# Fitting an antibody to the helical face of a DUF501 protein

The surface this antibody covers is a patch of helices bordered by loops, on a DUF501 domain-containing protein from Thermotogaceae. The helices offer many aromatic and aliphatic side chains, while the loops carry several acidic ones.

Target sequence: MEGVLFEDVLIIERQIGRKPLGVRRVVLRCEHNFPVVIENECEIDGKPFPTLFWLVCPKLCREISRLEQLGWISRFEKIINEDPDFERAYIDAHLQVRELRDKVVRNEGARQILSRLGTGGIRNLRTVKCLHLHVADRLAGVKNPVGEMVLQMIDRPFCEGDRILCRELRA

Starting antibody Fv: VH: QVQLVQSGAEVKKPGASVKVSCKASGYTFTRYAINWVRQAPGQGLEWMGDIGTNPDNVQYDKKFQGRVTMTRDTSISTAYMELSRLRSDDTAVYYCARSRNLPNTPYAMDVWGQGTTVTVSS VL: DIQMTQSPSFLSASVGDRVTITCRASQGIILYLAWYQQKPEKAPKRLIYAAVQLSSGVPSRFSGSGSGTEFTLTISSLQPEDFATYYCQQYYSYPLTFGQGTKLEIK

Predicted starting complex, target first:
Amino acid sequence: MEGVLFEDVLIIERQIGRKPLGVRRVVLRCEHNFPVVIENECEIDGKPFPTLFWLVCPKLCREISRLEQLGWISRFEKIINEDPDFERAYIDAHLQVRELRDKVVRNEGARQILSRLGTGGIRNLRTVKCLHLHVADRLAGVKNPVGEMVLQMIDRPFCEGDRILCRELRA
Amino acid sequence: QVQLVQSGAEVKKPGASVKVSCKASGYTFTRYAINWVRQAPGQGLEWMGDIGTNPDNVQYDKKFQGRVTMTRDTSISTAYMELSRLRSDDTAVYYCARSRNLPNTPYAMDVWGQGTTVTVSS
Amino acid sequence: DIQMTQSPSFLSASVGDRVTITCRASQGIILYLAWYQQKPEKAPKRLIYAAVQLSSGVPSRFSGSGSGTEFTLTISSLQPEDFATYYCQQYYSYPLTFGQGTKLEIK
């Protein structure tokens, strides 16, 4: 019974500005009961889709995009290159997603393709691609050190008080 | 407005215990950890421990392990720190401070209480 | 435990000066560092979190930099209200530890 409600799919569409491809469930909700992280189908008609967890909270996405504009993708790649313990934790996070993703893929051809990829389809596991991906993984329970640090760099990642951005999405 | 209001000053004798309260308002109490930090007269800041949320997790600095107990009552949005077997070098101002919390993950403290002076003297 | 060492312990400066305070961690802490300001008989106030992020309501003359083991707090043009004691604090691992403090006084 912990599945996706029809109303959730409509809200998610408005949060991301397009129809979601295949929402399996809402993984995390904010304190105002709006979706923050969703779990996606990783295959459609045998085609692989490598992003298991997707960040949908508009406030958090906006804050993360600001960090990307300030060059933090490259700065995290530098940290990965220079800190062996951070690198090990980051690679382990990719492998954790790979394992989780394998459990939800039924087509063997799609599974074989996805088994070679990190989170979000990353091929070189020392690269970051985008920060939203790693924050979604971290909020979903993956031990992702990039996602962890990005969340710590955002003082107020979620709506607090009476300023609730998603409230109008129900209309 | 986010606010932490602590209980009043205490004067204690060596060997006694003290229990300081920290009442929170203006935010969802169960979403944040409460840290306890003390400062002896003329000295720097010393972290004592924190109590996290859901599930309740405590972390104590080993210096205080066995003498400190940190608890909370979510029904009244209040955290408590109790220090037992007091010594004269426990004389300090005791602060509560909140931080964002994920399980077993520390965060920087963003809002502090006003402090509670505890004096331990014969 | 991670030891945090601040430099200098004491600093005398004039209004309008550019001031830098440094903090060294005994091991790498990535960006898990905060800076606090404390005025006499007041609770500390967070200025900087995540080594580089300015807290809300803190004037833009304050900035933080560094990563790994070496960190700097900079005040670009000192104001009268900035005379205080400054602490760095790591939150990379338990127990949380503070630097010894830097007292900034009027020259």
């Amino acid at each position: 019974m912990e599945g996706v409600l029809f109303e959730d799919v409509l809200i998610i569409e408005r949060q991301i500005g397009r129809k979601p491809l295949g929402v399996r469930r809402v993984v995390l909700r904010c304190e105002h009961n709006f979706p923050v992280v969703i779990e996606n189908e990783c295959e459609i008609d045998g085609k692989p889709f490598p992003t298991l967890f997707w960040l949908v909270c508009p406030k958090l996405c906006r804050e993360i995009s600001r960090l990307e504009q300030l060059g933090w993708i490259s700065r995290f790649e530098k940290i990965i290159n220079e800190d062996p313990d951070f690198e090990r934790a980051y690679i382990d996070a990719h492998l954790q997603v790979r394992e989780l993703r394998d459990k939800v893929v039924r087509n063997e051809g799609a599974r074989q393709i996805l088994s070679r990829l990190g989170t979000g389809g990353i091929r070189n596991l020392r690269t970051v691609k985008c920060l939203h991906l790693h924050v979604a993984d971290r909020l979903a329970g993956v031990k992702n050190p990039v996602g962890e640090m990005v969340l710590q760099m955002i003082d107020r990642p979620f709506c607090e008080g009476d300023r609730i951005l998603c409230r109008e999405l129900r209309a | 407005q986010v606010q932490l209001v602590q209980s009043g000053a205490e004067v204690k004798k060596p060997g006694a215990s003290v229990k300081v309260s920290c009442k929170a308002s203006g935010y969802t109490f169960t979403r944040y950890a409460i840290n306890w930090v003390r400062q002896a007269p003329g000295q720097g800041l010393e972290w004592m421990g924190d109590i996290g949320t859901n599930p309740d997790n405590v972390q104590y600095d080993k210096k205080f392990q066995g003498r400190v107990t940190m608890t909370r009552d979510t029904s009244i949005s209040t955290a408590y720190m109790e220090l037992s077997r007091l010594r004269s070098d426990d004389t300090a101002v005791y602060y509560c401070a909140r931080s964002r919390n994920l399980p077993n993950t520390p965060y920087a403290m963003d809002v502090w209480g006003q402090g509670t002076t505890v004096t331990v003297s014969s | 435990d991670i030891q945090m060492t601040q430099s200098p312990s004491f600093l005398s400066a004039s209004v309008g000066d550019r001031v830098t305070i440094t903090c060294r961690a005994s091991q790498g802490i990535i960006l898990y560092l905060a800076w606090y300001q404390q005025k006499p008989e007041k609770a500390p106030k967070r200025l900087i979190y995540a080594a580089v992020q300015l807290s809300s309501g803190v004037p833009s003359r304050f900035s933080g930099s560094g990563s790994g083991t070496e960190f700097t707090l900079t005040i670009s043009s000192l104001q009268p209200e900035d005379f205080a004691t400054y602490y760095c604090q790591q939150y990379y691992s338990y127990p949380l530890t503070f630097g010894q403090g830097t007292k900034l006084e009027i020259k």

Numbering runs sequentially along each chain rather than following an antibody scheme. All structures here are model-generated, and all binding effects are predicted from them, not measured. In each round, a script makes substitutions in the incumbent, the best design so far.

## The heavy-chain loops and their neighbours

Problem, round 1: What does heavy-chain R31->K do in CDR-H1?

Solution: It ranks about the same, so the incumbent stays. Arginine rests against target E31 and forms a salt bridge with it. Lysine keeps only the bridge, suggesting that the extra packing matters little.

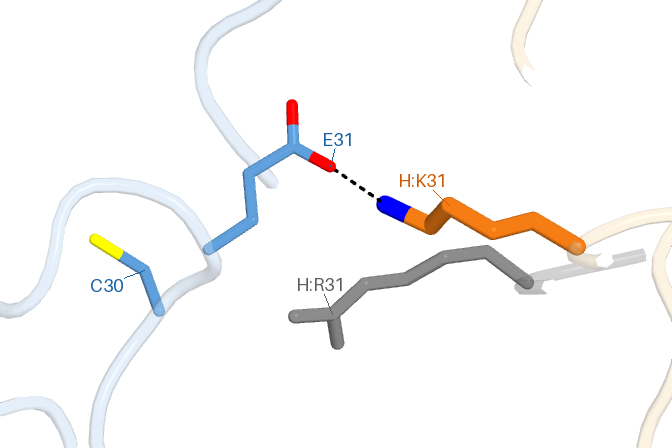
Heavy-chain R31->K beside target C30 and E31, with the old side chain gray, the new one orange and target residues blue. Throughout, dashed lines are the polar contacts of just the one model drawn; the discussion ignores those that don't recur across predictions.

Problem, round 2: How does heavy-chain R100->N/L102->I fare in CDR-H3?

Solution: The pair is predicted to bind worse. Heavy-chain R100 hydrogen-bonds to the backbone of target L151 and I154 and lies against P157, whereas asparagine only grazes target I154 and D155. Heavy-chain position 102 makes little contact either way. The loss of arginine's reach is the likelier cause, though neither substitution is isolated.

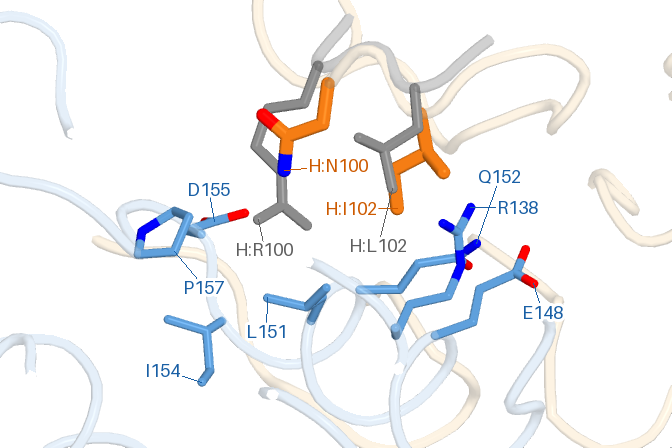
Heavy-chain R100->N/L102->I near target R138, L151, I154, D155 and P157.

Problem, round 3: What follows from heavy-chain Y107->R in CDR-H3 with light-chain Y49->G in the framework?

Solution: The design ranks far worse. In the incumbent, heavy-chain Y107 leans on target Q152, while light-chain Y49 covers target M153 and D155 and hydrogen-bonds to their backbone. The model cannot place the variant reliably, plausibly because both aromatic supports disappear together.

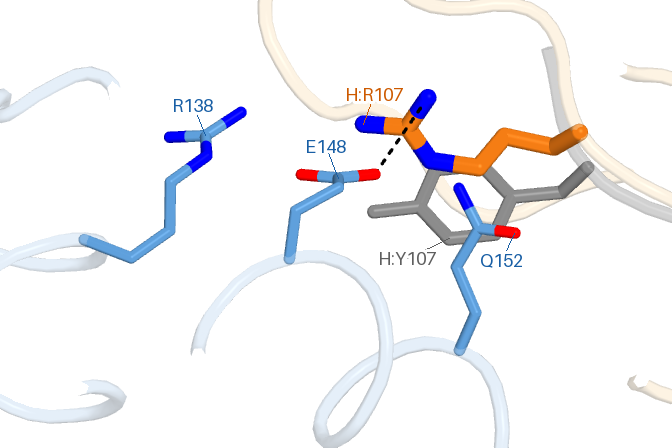
Heavy-chain Y107->R with target R138, E148 and Q152.

## Around target M153 and the adjoining loop

Problem, round 4: How does light-chain Q53->M in CDR-L2 compare?

Solution: It is predicted to stabilize the complex and becomes the incumbent. Glutamine touches target M153 and hydrogen-bonds to its backbone. Methionine gives up that bond but contacts both target L67 and M153, so a flexible, nonpolar side chain seems to suit this greasy spot.

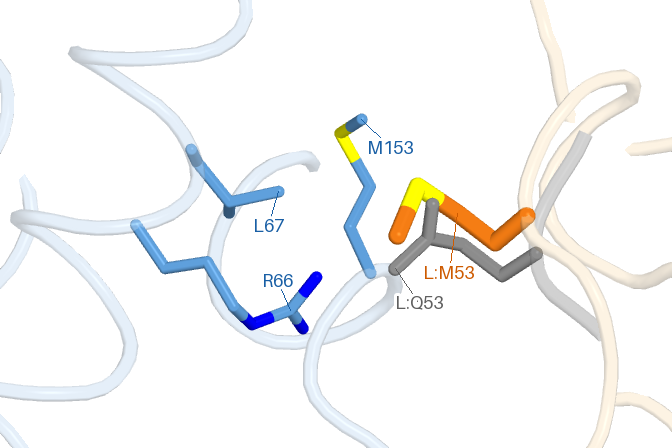
Light-chain Q53->M among target R66, L67 and M153.

Problem, round 5: What happens with heavy-chain R100->P and, in CDR-L1, light-chain Y32->L?

Solution: By the model, binding becomes far less likely. Leucine retains tyrosine's contacts with target M149 and Q152, but proline, which cannot donate arginine's hydrogen bonds, makes no lasting contact. Heavy-chain R31 also loses its salt bridge, despite new contacts nearby. This points toward the proline without clearing the leucine.

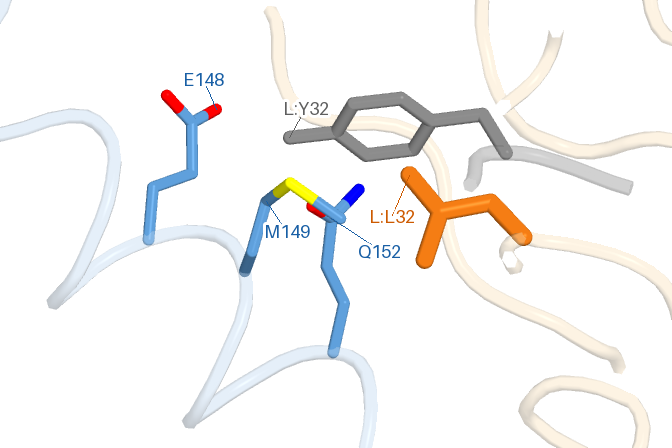
Light-chain Y32->L beside target E148, M149 and Q152.

Problem, round 6: Where does heavy-chain P106->S in CDR-H3 with light-chain Y49->E rank?

Solution: Far worse than the incumbent. The proline's backbone hydrogen-bonds to target Q152, and the tyrosine lies over target M153 and D155. Glutamate may be repelled by that aspartate, but the variant's placement is too uncertain to reveal its contacts.

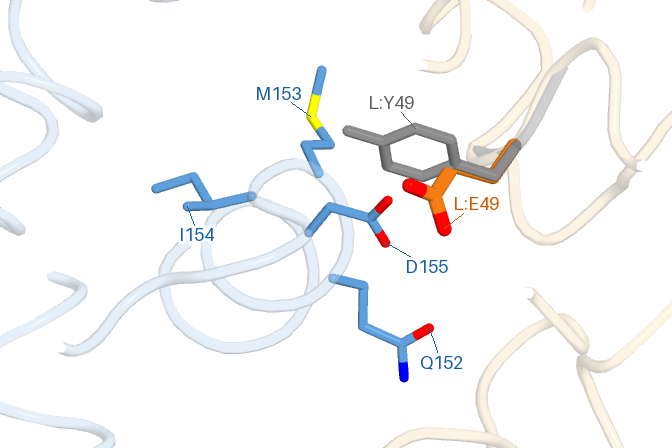
Light-chain Y49->E, laid onto the earlier design's pose, near target M153 and D155.

Problem, round 7: What about light-chain Y49->R alone?

Solution: Predicted binding is essentially unchanged, and tyrosine stays. Arginine preserves the contacts with target M153 and D155, adding a salt bridge to D155 and a hydrogen bond to the backbone of target Q152. These bring no clear gain, perhaps because stripping water from charged groups is costly.

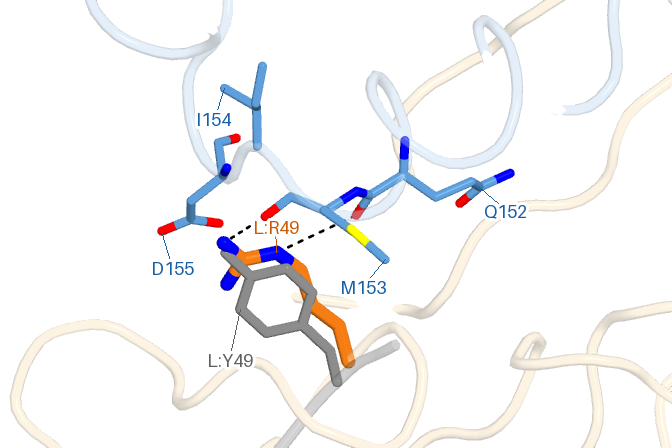
Light-chain Y49->R alongside target Q152, M153, I154 and D155.

Problem, round 8: What is the effect of heavy-chain R100->N/T105->Y in CDR-H3?

Solution: It is predicted to destabilize the complex. Tyrosine settles against target E148, which threonine only brushes, but asparagine again forfeits the backbone bonds to target L151 and I154. The added packing apparently cannot compensate.

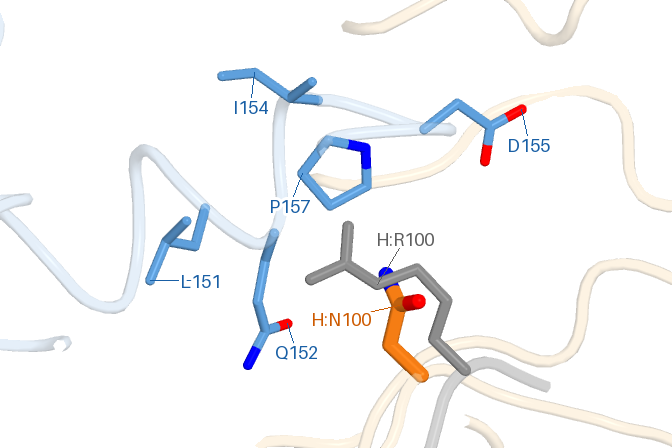
Heavy-chain R100->N near target L151, I154, D155 and P157.

## The light chain on the helices

Problem, round 9: How does the design respond to light-chain I30->L/L31->T in CDR-L1?

Solution: It is predicted to bind far worse. Light-chain position 30 keeps target F86 but trades I79 for M149. Threonine at light-chain position 31 keeps target M149 and loses W72 and I79. A smaller, more polar residue probably covers this hydrophobic patch poorly, although either substitution could contribute.

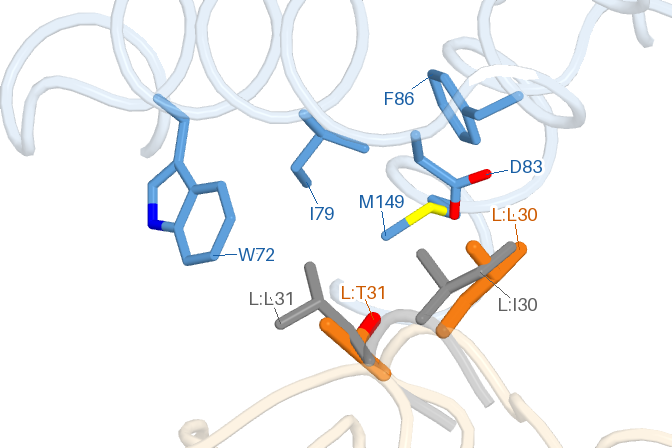
Light-chain I30->L/L31->T with target W72, I79, F86 and M149.

Problem, round 10: What does light-chain Y49->D/A50->S do at the start of CDR-L2?

Solution: This variant ranks far worse. Both original residues rest on target M153, and the model finds no dependable arrangement for their replacements. Lost nonpolar contact and an acid near target D155 are plausible reasons.

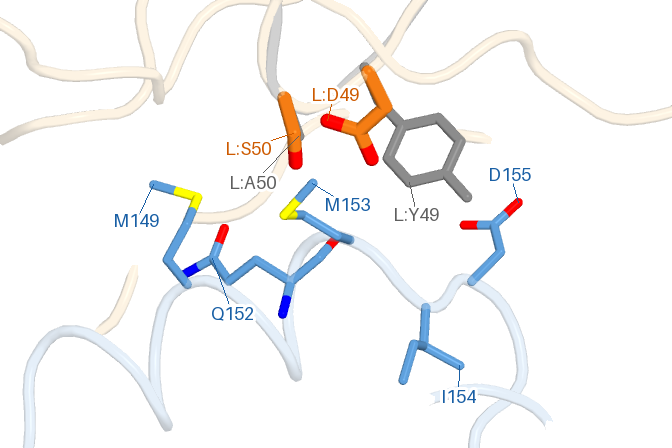
Light-chain Y49->D/A50->S, laid onto the earlier design's pose, near target M149, M153 and D155.

Problem, round 11: How does heavy-chain T53->P in CDR-H2 combine with light-chain Y32->V?

Solution: The pair ranks better, and both join the incumbent. Neither residue at heavy-chain position 53 holds a target contact, and valine keeps target M149 while releasing Q152. Elsewhere, heavy-chain L102 gains target L151, light-chain I30 gains target M149, and light-chain L31 shifts from target M149 to F76. Light-chain Y49 loses its hydrogen bond to target M153. The benefit may lie in this repacking, since the substituted residues' own contacts do not explain it.

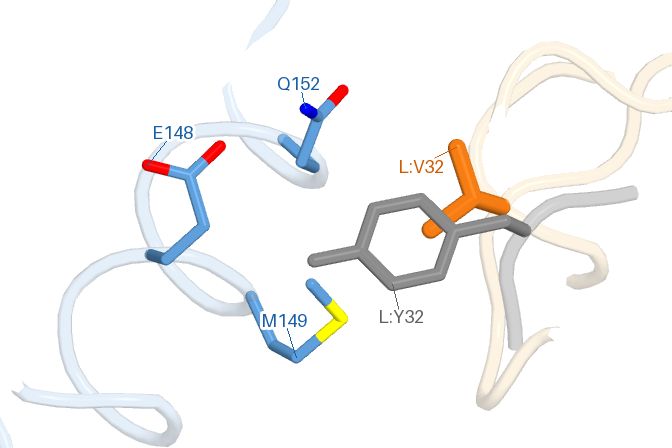
Light-chain Y32->V beside target E148, M149 and Q152.

## CDR-H3 and the light-chain hydrophobic patch

Problem, round 12: What comes of heavy-chain P103->L in CDR-H3 with light-chain Y92->K in CDR-L3?

Solution: The model makes this design more likely to bind, and both substitutions carry forward. Where proline has no persistent contact, leucine reaches target R138 and L139. Heavy-chain L102 adds target F158, and heavy-chain R100 bonds to the backbone of target D155, though polar contacts from heavy-chain D110 and light-chain Y49 are lost. Light-chain position 92 engages the target neither before nor after, so broader CDR-H3 packing is the likelier, if unproven, explanation.

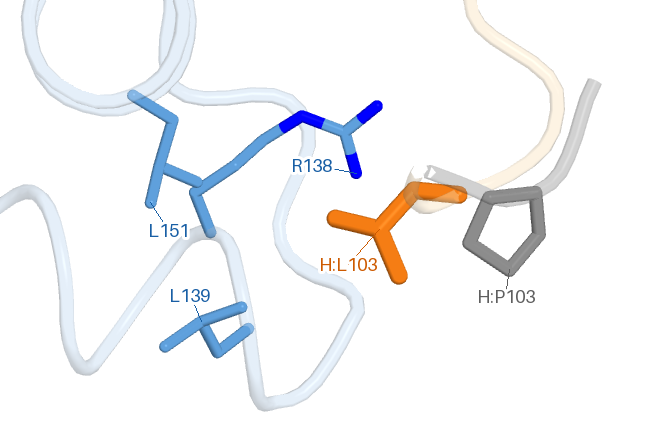
Heavy-chain P103->L near target R138, L139 and L151.

Problem, round 13: How does light-chain M53->W fare?

Solution: It is predicted to destabilize the complex greatly. Tryptophan keeps target L67 and M153 and adds L70 and W72, but light-chain V52 loses target W72 and light-chain L31 loses target F76. The bulky ring seems to gain contacts at its neighbours' expense.

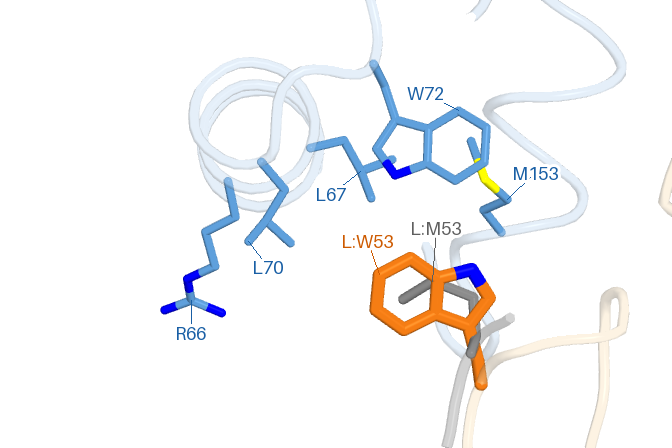
Light-chain M53->W among target L67, L70, W72 and M153.

Problem, round 14: What results from heavy-chain R100->F with light-chain M53->Y?

Solution: Predicted binding is far worse. Phenylalanine lies against target P157 and F158 but cannot make arginine's hydrogen bonds. Tyrosine exchanges target L67 and M153 for L70, and heavy-chain Y107 and light-chain L31 also lose contacts. New CDR-H3 hydrogen bonds to target R138 and E148 apparently fail to offset these losses.

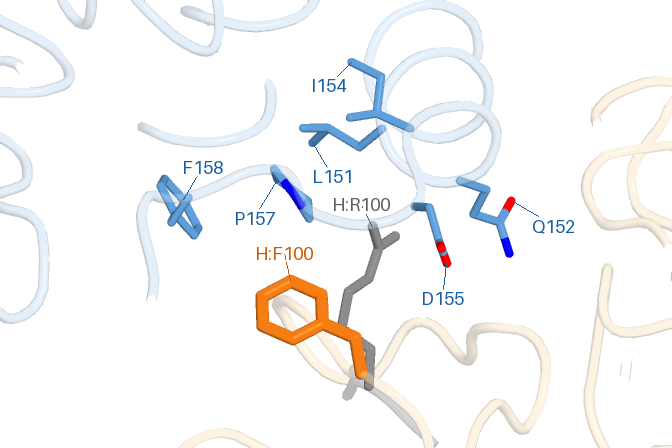
Heavy-chain R100->F with target L151, I154, D155, P157 and F158.

Problem, round 15: What does light-chain L31->I change?

Solution: It ranks roughly level with the incumbent, which keeps leucine. The side chain moves from target W72 and F76 to M149 and M153. Heavy-chain D110 gains a salt bridge to target R156, while heavy-chain L103 loses target L139. These exchanges appear to balance.

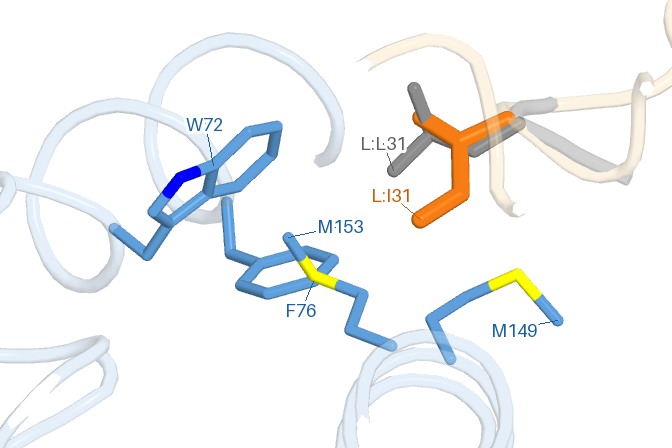
Light-chain L31->I among target W72, F76, M149 and M153.

Problem, round 16: How does light-chain L31->V/Y49->R compare?

Solution: It is far less likely to bind, by the model. Valine holds target W72 but loses F76. Arginine forms a salt bridge with target D155 and swaps packing on M153 for a backbone hydrogen bond. Heavy-chain R100 and Y107 lose bonds to the target backbone, although heavy-chain T105 and P106 gain contacts. Round 7 tolerates this arginine, which casts suspicion on the shorter valine, but the incumbent has changed since then and the combination may matter.

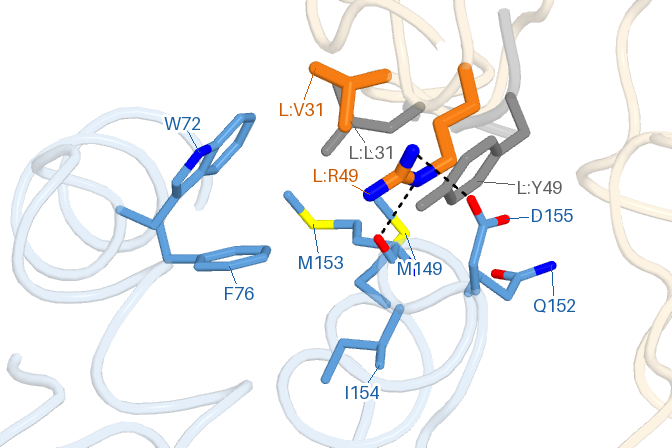
Light-chain L31->V/Y49->R with target W72, F76, M153 and D155.

## The whole interface

The best design comes from round 12 and ranks far better than the start, with a confidently predicted interface. It carries heavy-chain T53->P/P103->L and light-chain Y32->V/Q53->M/Y92->K.

Final Fv: VH: QVQLVQSGAEVKKPGASVKVSCKASGYTFTRYAINWVRQAPGQGLEWMGDIGPNPDNVQYDKKFQGRVTMTRDTSISTAYMELSRLRSDDTAVYYCARSRNLLNTPYAMDVWGQGTTVTVSS VL: DIQMTQSPSFLSASVGDRVTITCRASQGIILVLAWYQQKPEKAPKRLIYAAVMLSSGVPSRFSGSGSGTEFTLTISSLQPEDFATYYCQQYKSYPLTFGQGTKLEIK

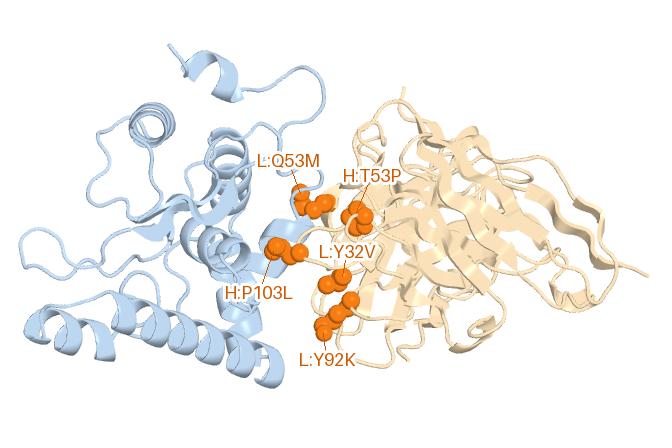
The final complex, with the target pale blue, the binder pale orange and side chains that differ from the start as orange spheres.

On the target's helices, the predictions favor medium-sized nonpolar side chains. The clearest case is light-chain M53, against target L67 and M153. Light-chain position 31 suits leucine or isoleucine, flanked by light-chain I30 and V32, while heavy-chain L102 and L103 extend coverage to target R138, L139, L151 and F158. Support for light-chain V32 and heavy-chain L103 comes only from paired substitutions.

Along the loops, the predictions favor heavy-chain R100 donating hydrogen bonds to the backbone of target L151, I154 and D155, with heavy-chain Y107 on target Q152. Light-chain position 49 suits tyrosine, with arginine tolerated in one setting, and heavy-chain position 31 accepts arginine or lysine opposite target E31.

The predictions argue against large aromatic rings at light-chain position 53, glycine or acids at light-chain position 49, smaller residues at light-chain position 31, and giving up heavy-chain R100. Most of those warnings rest on paired substitutions, but they suggest a common lesson: on this surface, a new contact has to be weighed against the ones it displaces.